Substitutions in an antibody Fv against a RelE/StbE family toxin

The starting design was an antibody Fv set against a largely helical face of a Bacteroidota mRNA interferase toxin of the RelE/StbE family. All structures and outcomes described here were computed, and none was measured in an assay.

Target sequence: MGKYKLTFSSKFKKDFKKHQYNPKEVSALMDILGLLTDGGAQAIPDKFKAHKLLGNYKGLWECHVLPDLLLIWDQEDVPFKEIHLIRLGTHSQLFY

Starting design: VH: QVQLQQPGAELVKPGASVKLSCKASGYTFDFSMMHWVKQRPGRGLEWIGRIDLDDGETKYNEKFKSKATLTVDKPSSTAYMQLSSLTSEDSAVYYCARRELLGFGLLDYWGQGTTVTVSS VL: QAVVTQESALTTSPGETVTLTCRSSTGAVEDDHFPNWVQEKPDHLFTGLIGGLNRRMPGVPARFSGSLIGNKAALTITGAQTEDEAIYFCALLYKEDWVFGGGTKLTVL

Here is the predicted structure of the unmutated complex.
Amino acid sequence: MGKYKLTFSSKFKKDFKKHQYNPKEVSALMDILGLLTDGGAQAIPDKFKAHKLLGNYKGLWECHVLPDLLLIWDQEDVPFKEIHLIRLGTHSQLFY
Amino acid sequence: QVQLQQPGAELVKPGASVKLSCKASGYTFDFSMMHWVKQRPGRGLEWIGRIDLDDGETKYNEKFKSKATLTVDKPSSTAYMQLSSLTSEDSAVYYCARRELLGFGLLDYWGQGTTVTVSS
Amino acid sequence: QAVVTQESALTTSPGETVTLTCRSSTGAVEDDHFPNWVQEKPDHLFTGLIGGLNRRMPGVPARFSGSLIGNKAALTITGAQTEDEAIYFCALLYKEDWVFGGGTKLTVL
Repeated sequence: MGKYKLTFSSKFKKDFKKHQYNPKEVSALMDILGLLTDGGAQAIPDKFKAHKLLGNYKGLWECHVLPDLLLIWDQEDVPFKEIHLIRLGTHSQLFY
Repeated sequence: QVQLQQPGAELVKPGASVKLSCKASGYTFDFSMMHWVKQRPGRGLEWIGRIDLDDGETKYNEKFKSKATLTVDKPSSTAYMQLSSLTSEDSAVYYCARRELLGFGLLDYWGQGTTVTVSS
Repeated sequence: QAVVTQESALTTSPGETVTLTCRSSTGAVEDDHFPNWVQEKPDHLFTGLIGGLNRRMPGVPARFSGSLIGNKAALTITGAQTEDEAIYFCALLYKEDWVFGGGTKLTVL
């Protein structure tokens, strides 16, 4: 598995700032970001429920960093392996 | 390599203001915070506040809200702290220190400090 | 309003293990205080060592480790070296405000 370059949207930055002082959320997120860097969506264990989204986020990936903390990203494998972090939050925060 | 450049010294008069600079190099400026810290002999370190280097959002220690104003100039990668209505209690060494936002809140790189001396 | 308390001074010898502590006036130190450890060497040379959840900065020697011991944050130096002689500050996060301890002067003889 080749490594992915991670980039961050401005919305992701704002989302993360709401969670930055929760050590469990930060730790869980960093673990997921390490897995994404190493192998993208394919590196995410099944328990985090990584899958492609439909509807407003069609074509983007989602996983459960924690039961009520979702990460949404865009993944490109060609011409270069890149992951663009889009959103972080609860289902209600991200889907209205 | 991350570097934070601060002027070495500022001599100012009581009642005046001073604007301290902290020029950053060696990292992506816009996904980190700049913190400011005051050091006086025998008083340890005091956290003054921080500024988001991308959007200019600030948070201040309540003790310093009327004393300090934090700003940033993104094109020059420079953070600023203005200290107003100076008194002898403001004589101290002032540091800028970087916090990488995505992570565990570590103040990893520090400037060398600016010594502010308030005297008539 | 919170006060963070550290030993004012400690003395150790090369090769010995020494532990510096960081106590909160508000109660037990927990991981949501994001304990940070910073080293000050002459002349006003500050560097970050340990971040919250006990994360070492790149380039910091493995002999430095952070932990929670009892109700305190702790910095342990396993096999102290003469260059470790410095002042060590801890900082604790209270919501969005950082509070520094008074610093511990470590002497290595």

Residues were numbered sequentially along each chain. Heavy-chain D54 formed a salt bridge with target K13, as did heavy-chain D52, D55 and E57 with target K17. CDR-H3 covered target F8, F16, V26, M30 and L33, while the light chain met target Y21 and P23. Each round was compared with the parent sequence, the best design up to that point.

Round 1 substituted D to E at heavy-chain position 54, which paired with target K13, and F to E at light-chain position 34, which lay against target Y21 and P23. Our model suggested that these substitutions greatly hindered recognition. Heavy-chain E54 touched the lysine without a salt bridge, and light-chain E34 only grazed the proline. A carboxylate was probably a poor replacement for an aromatic side chain against those rings.

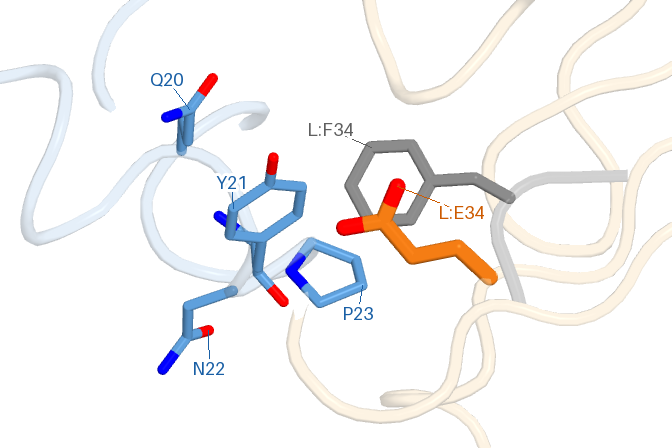
F to E at light-chain position 34, with the old side chain gray, the new one orange and target Q20 through P23 blue. Dashes in these pictures mark polar contacts in a single prediction; the text follows the consensus of the predictions, so the two can differ.

Round 2 substituted D to L at heavy-chain position 54, the partner of target K13, and L to A at light-chain position 93, which touched target Y21. The variant was predicted to be a looser binder. Heavy-chain L54 rested on target S10 and K13 with no charge to offer, and light-chain A93 appeared too short to reach the tyrosine.

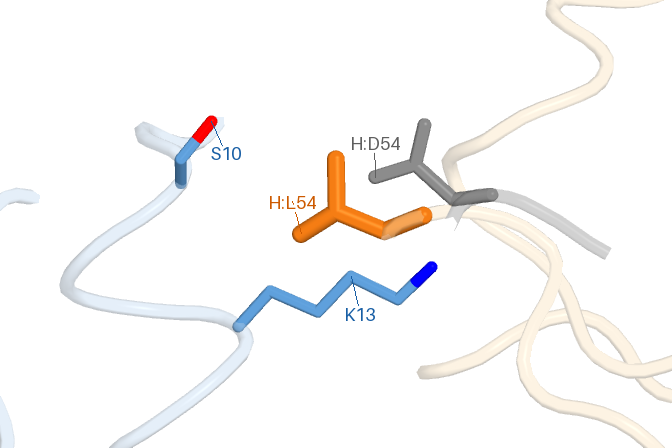
D to L at heavy-chain position 54, with target S10 and K13.

Round 3 substituted F to S at heavy-chain position 104, which covered target V26, S27 and M30, and D to Q at light-chain position 31, beside target P23. The modelled complex stayed about as stable as before, and the parent sequence was retained. Light-chain Q31 still met the proline, but heavy-chain S104 had no lasting contact. The contacts did not explain why this loss was tolerated.

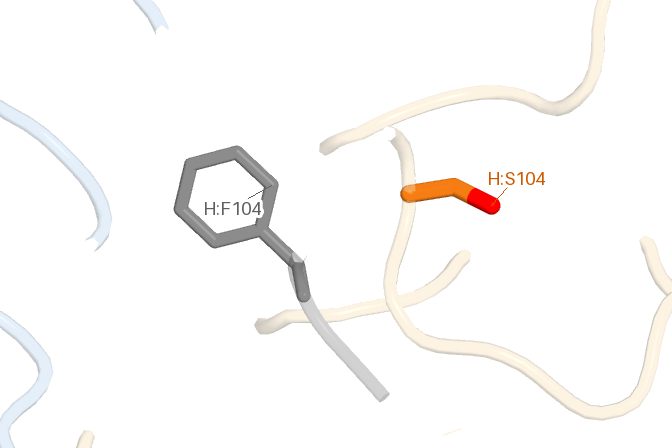
F to S at heavy-chain position 104, with the old binder overlaid on the new pose and no target residue near enough to draw.

Round 4 substituted F to D at heavy-chain position 31, which leaned on target K13, and D to E at light-chain position 31, against target P23. The variant was predicted to bind more tightly and became the parent sequence. Heavy-chain D31 formed a salt bridge with target K13 and touched target F8, while light-chain E31 stayed on the proline. The added charge pair was a plausible cause, although it was not isolated.

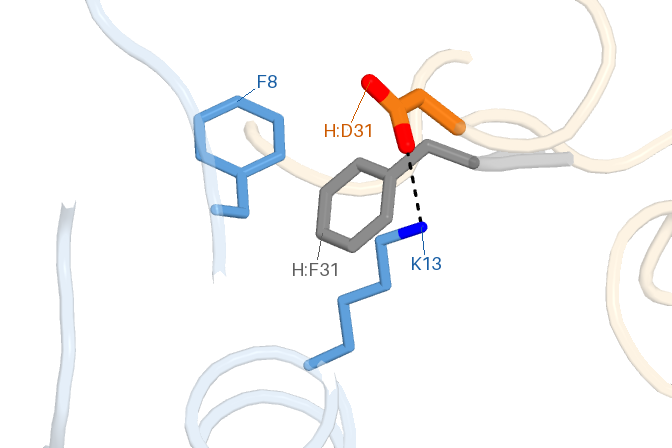
F to D at heavy-chain position 31, with target F8 and K13.

Round 5 substituted R to K at heavy-chain position 99, which hydrogen-bonded to target Q20, plus L to M at light-chain position 93 and E to D at light-chain position 96, both against target Y21. Our model suggested poorer recognition. Both light-chain residues kept the tyrosine contact, and D96 added a hydrogen bond to it, but heavy-chain K99 disengaged. Lysine may have lacked the reach and bonding geometry of arginine.

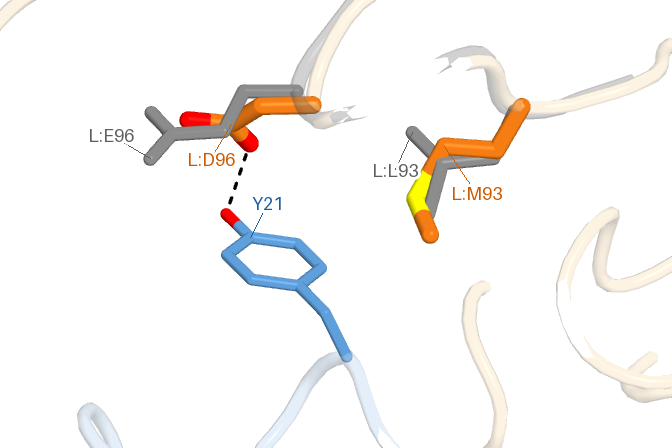
L to M at position 93 and E to D at position 96 of the light chain, with target Y21.

Round 6 substituted G to P at heavy-chain position 105, which had no persistent contact, and R to K at light-chain position 55, which hydrogen-bonded to target S27. The pair was predicted to make a tighter binder and was carried forward. Heavy-chain P105 met target Y21 and heavy-chain L102 gained contact with target L33, although light-chain K55 lost the hydrogen bond. Proline may have supplied nonpolar surface while stiffening the loop.

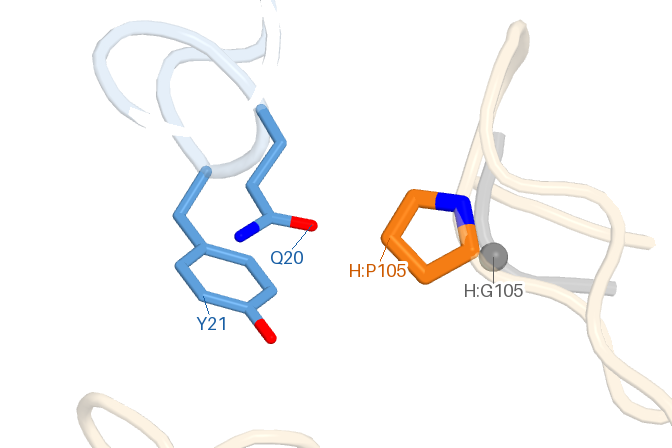
G to P at heavy-chain position 105, with target Q20 and Y21.

Round 7 altered the heavy chain by M to Y at position 33, which touched target K17, and F to Y at position 104, which touched target V26 and S27. The computed complex held about as well as before, so neither was kept. Heavy-chain Y33 and Y104 hydrogen-bonded to target Q20 and S27, respectively. Loss of the salt bridge from heavy-chain E57 to target K17 may have offset these gains.

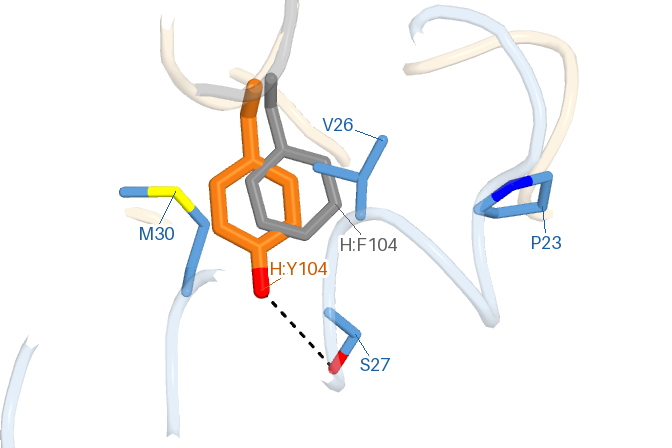
F to Y at heavy-chain position 104, with target P23, V26, S27 and M30.

Round 8 altered the heavy chain by D to E at position 31, which engaged target F8 and K13, and R to L at position 99, the partner of target Q20. The variant was expected to bind less tightly than the parent sequence. Heavy-chain E31 still touched the phenylalanine but lost its salt bridge, and heavy-chain L99 could not supply the hydrogen bond. Either missing polar interaction could have contributed.

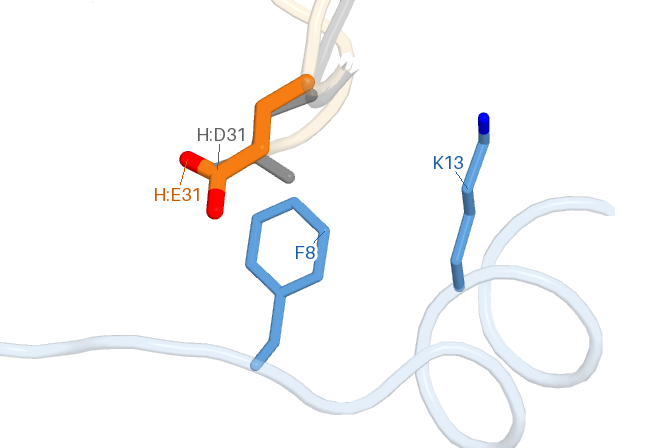
D to E at heavy-chain position 31, with target F8 and K13.

In round 9, the heavy-chain substitutions were E to W at position 57, which paired with target K17, and P to F at position 105, against target Y21. Our model suggested that they hindered recognition. Heavy-chain F105 contacted target Q20 and Y21, but heavy-chain W57 found no stable partner and heavy-chain L102 left target L33. The larger rings apparently did not compensate for the lost charge pair or proline's rigidity.

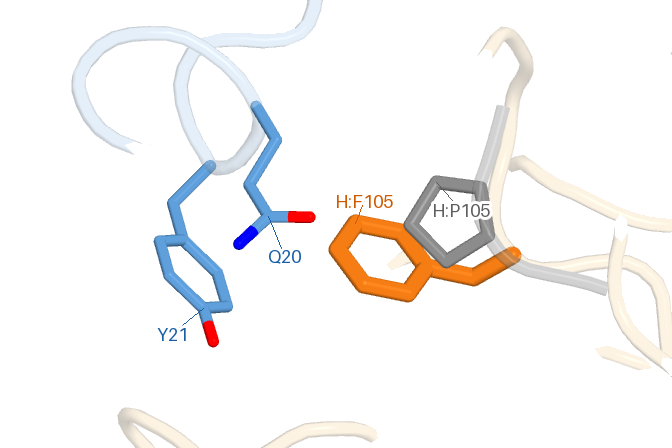
P to F at heavy-chain position 105, with target Q20 and Y21.

Round 10 altered the heavy chain by L to N at position 101, which nestled against target K13, F16 and K17, and G to T at position 103, which grazed target F16, V26 and M30. The prediction was a much looser binder. Heavy-chain N101 disengaged, T103 remained marginal, and heavy-chain D30 and D54 lost their polar links to target K13. An amide probably suited the phenyl ring and aliphatic lysine stems poorly.

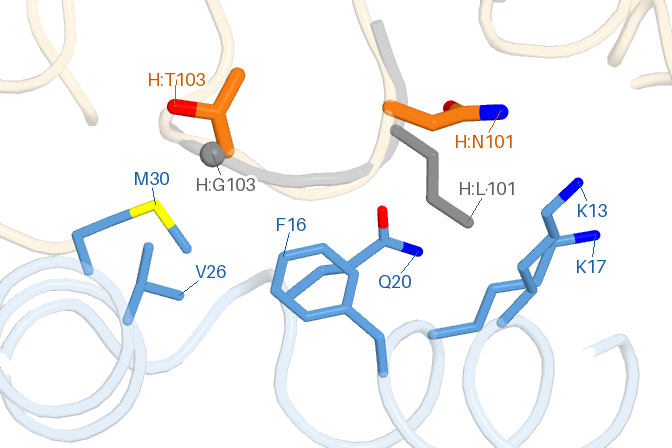
L to N at position 101 and G to T at position 103 of the heavy chain, with target K13, F16, K17, V26 and M30.

Round 11 altered the heavy chain by D to T at position 55, which paired with target K17, and R to G at position 99, which bonded to target Q20. With these substitutions, the modelled complex weakened greatly. Both interactions disappeared, as did the contact of heavy-chain L101 with target K17. Beyond these losses, glycine may have made the loop more flexible.

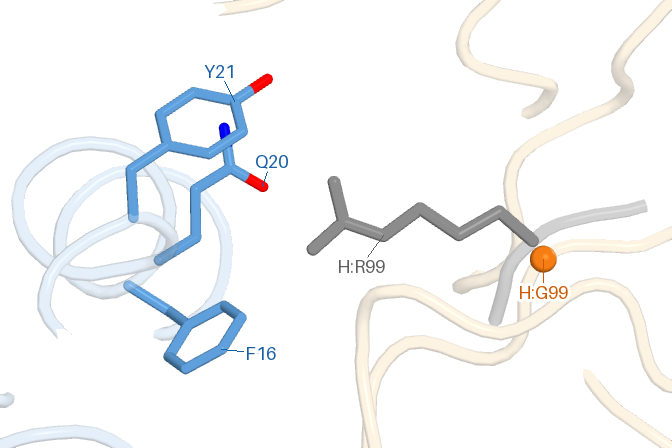
R to G at heavy-chain position 99, with target F16, Q20 and Y21.

In round 12, the heavy-chain substitutions were D to L at position 30, D to P at position 54 and E to S at position 57. Respectively, the old residues had made a backbone hydrogen bond to target K13, bonded to target S10 and K13, and paired with target K17. The variant was predicted to bind less tightly. Each replacement merely brushed its lysine, consistent with this basic patch preferring acidic partners.

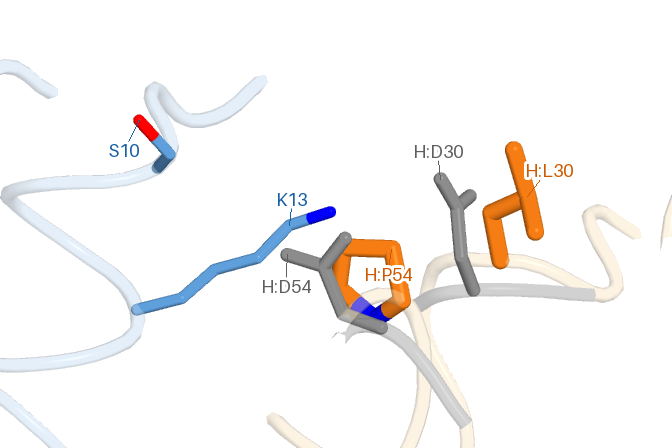
D to L at position 30 and D to P at position 54 of the heavy chain, with target S10 and K13.

Round 13 altered the heavy chain by L to F at position 101, against target K13, F16 and K17, P to G at position 105, against target Y21, and L to F at position 106, which lacked a lasting contact. Our model suggested poorer recognition. Heavy-chain F101 kept the same partners and F106 stayed unengaged, while G105 lost the tyrosine. Heavy-chain R50 also came near target K17, so charge repulsion may have compounded the lost packing.

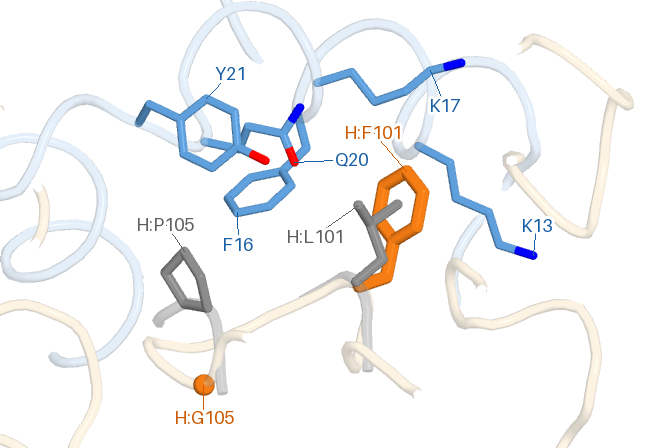
L to F at position 101 and P to G at position 105 of the heavy chain, with target K13, F16, K17, Q20 and Y21.

Round 14 altered the heavy chain by R to M at position 99, the partner of target Q20, and G to T at position 103, which skimmed target F16, V26 and M30. The pair was expected to make a looser binder. Both new residues made only glancing contact, and heavy-chain L102 left target M30 and L33. Methionine could not replace the hydrogen bond, and threonine may have distorted the loop.

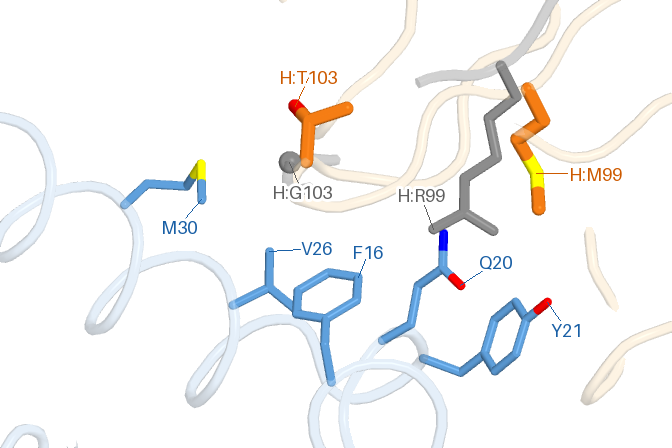
R to M at position 99 and G to T at position 103 of the heavy chain, with target F16, Q20, Y21, V26 and M30.

Round 15 substituted M to Y at heavy-chain position 33, which touched target K17, along with L to S at heavy-chain position 106 and L to T at light-chain position 53, neither then in stable contact. The modelled complex strengthened, and all three were kept. Heavy-chain Y33 hydrogen-bonded to target Q20, heavy-chain R99 gained a hydrogen bond and packing with target Y21, and heavy-chain E57 lost its salt bridge. The same shifts had accompanied no gain in round 7, and the new serine and threonine did not engage the target, so contacts alone did not explain the improvement.

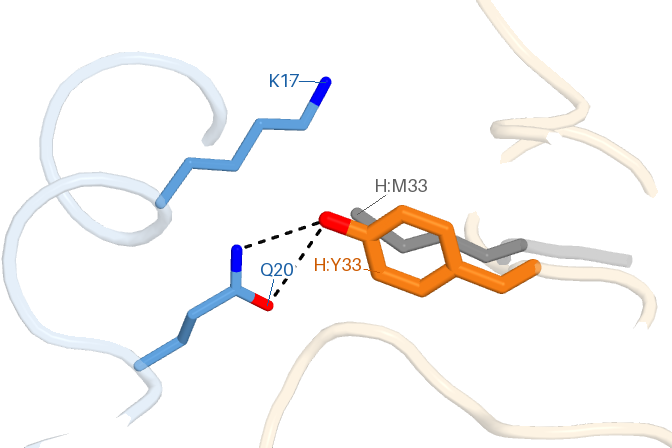
M to Y at heavy-chain position 33, with target K17 and Q20.

Round 16 substituted L to I at heavy-chain position 101, against target K13, F16 and K17, and L to F at light-chain position 93, against target Y21. The variant was predicted to bind about as tightly as the parent sequence, which was retained. Both residues kept their partners, suggesting that these sites accepted other sizeable hydrophobic side chains.

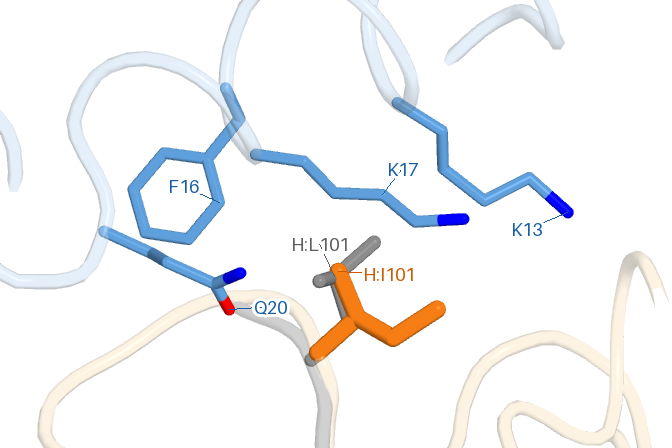
L to I at heavy-chain position 101, with target K13, F16, K17 and Q20.

The best design came from round 15 and also carried the substitutions of rounds 4 and 6. It was predicted to bind far better than the starting design, with a confidently modelled interface.

Final design: VH: QVQLQQPGAELVKPGASVKLSCKASGYTFDDSYMHWVKQRPGRGLEWIGRIDLDDGETKYNEKFKSKATLTVDKPSSTAYMQLSSLTSEDSAVYYCARRELLGFPSLDYWGQGTTVTVSS VL: QAVVTQESALTTSPGETVTLTCRSSTGAVEEDHFPNWVQEKPDHLFTGLIGGTNKRMPGVPARFSGSLIGNKAALTITGAQTEDEAIYFCALLYKEDWVFGGGTKLTVL

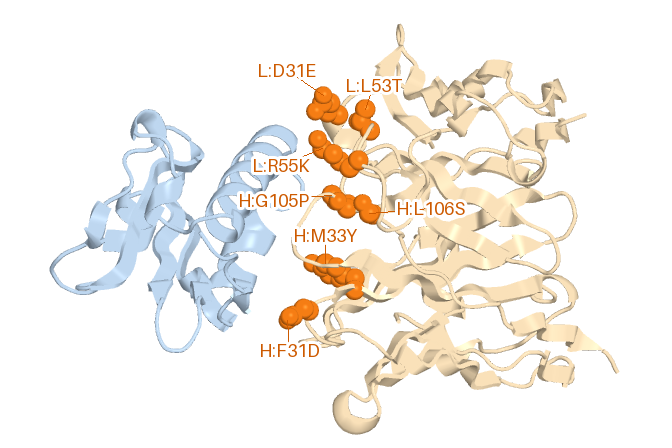
The final complex, with the target pale blue, the binder pale orange and side chains that differ from the start as orange spheres.

Because substitutions were always combined, preferences at single positions remained inferences. The predictions favored aspartates at heavy-chain positions 31 and 54 for target K13, and at 52 and 55 for target K17. They favored aliphatic side chains at heavy-chain positions 101 and 102 on the patch around target F16. Target Q20 and Y21 were best served by heavy-chain Y33, R99 and P105, with large hydrophobic residues at light-chain positions 34 and 93 also against the tyrosine. Heavy-chain position 104 was permissive.

The predictions disfavored removing the lysine-facing aspartates, and even glutamate lost the salt bridge at heavy-chain positions 31 and 54. They also went against replacing heavy-chain R99 or P105, placing a polar residue at heavy-chain position 101 or threonine at 103, and making light-chain position 34 acidic or 93 small.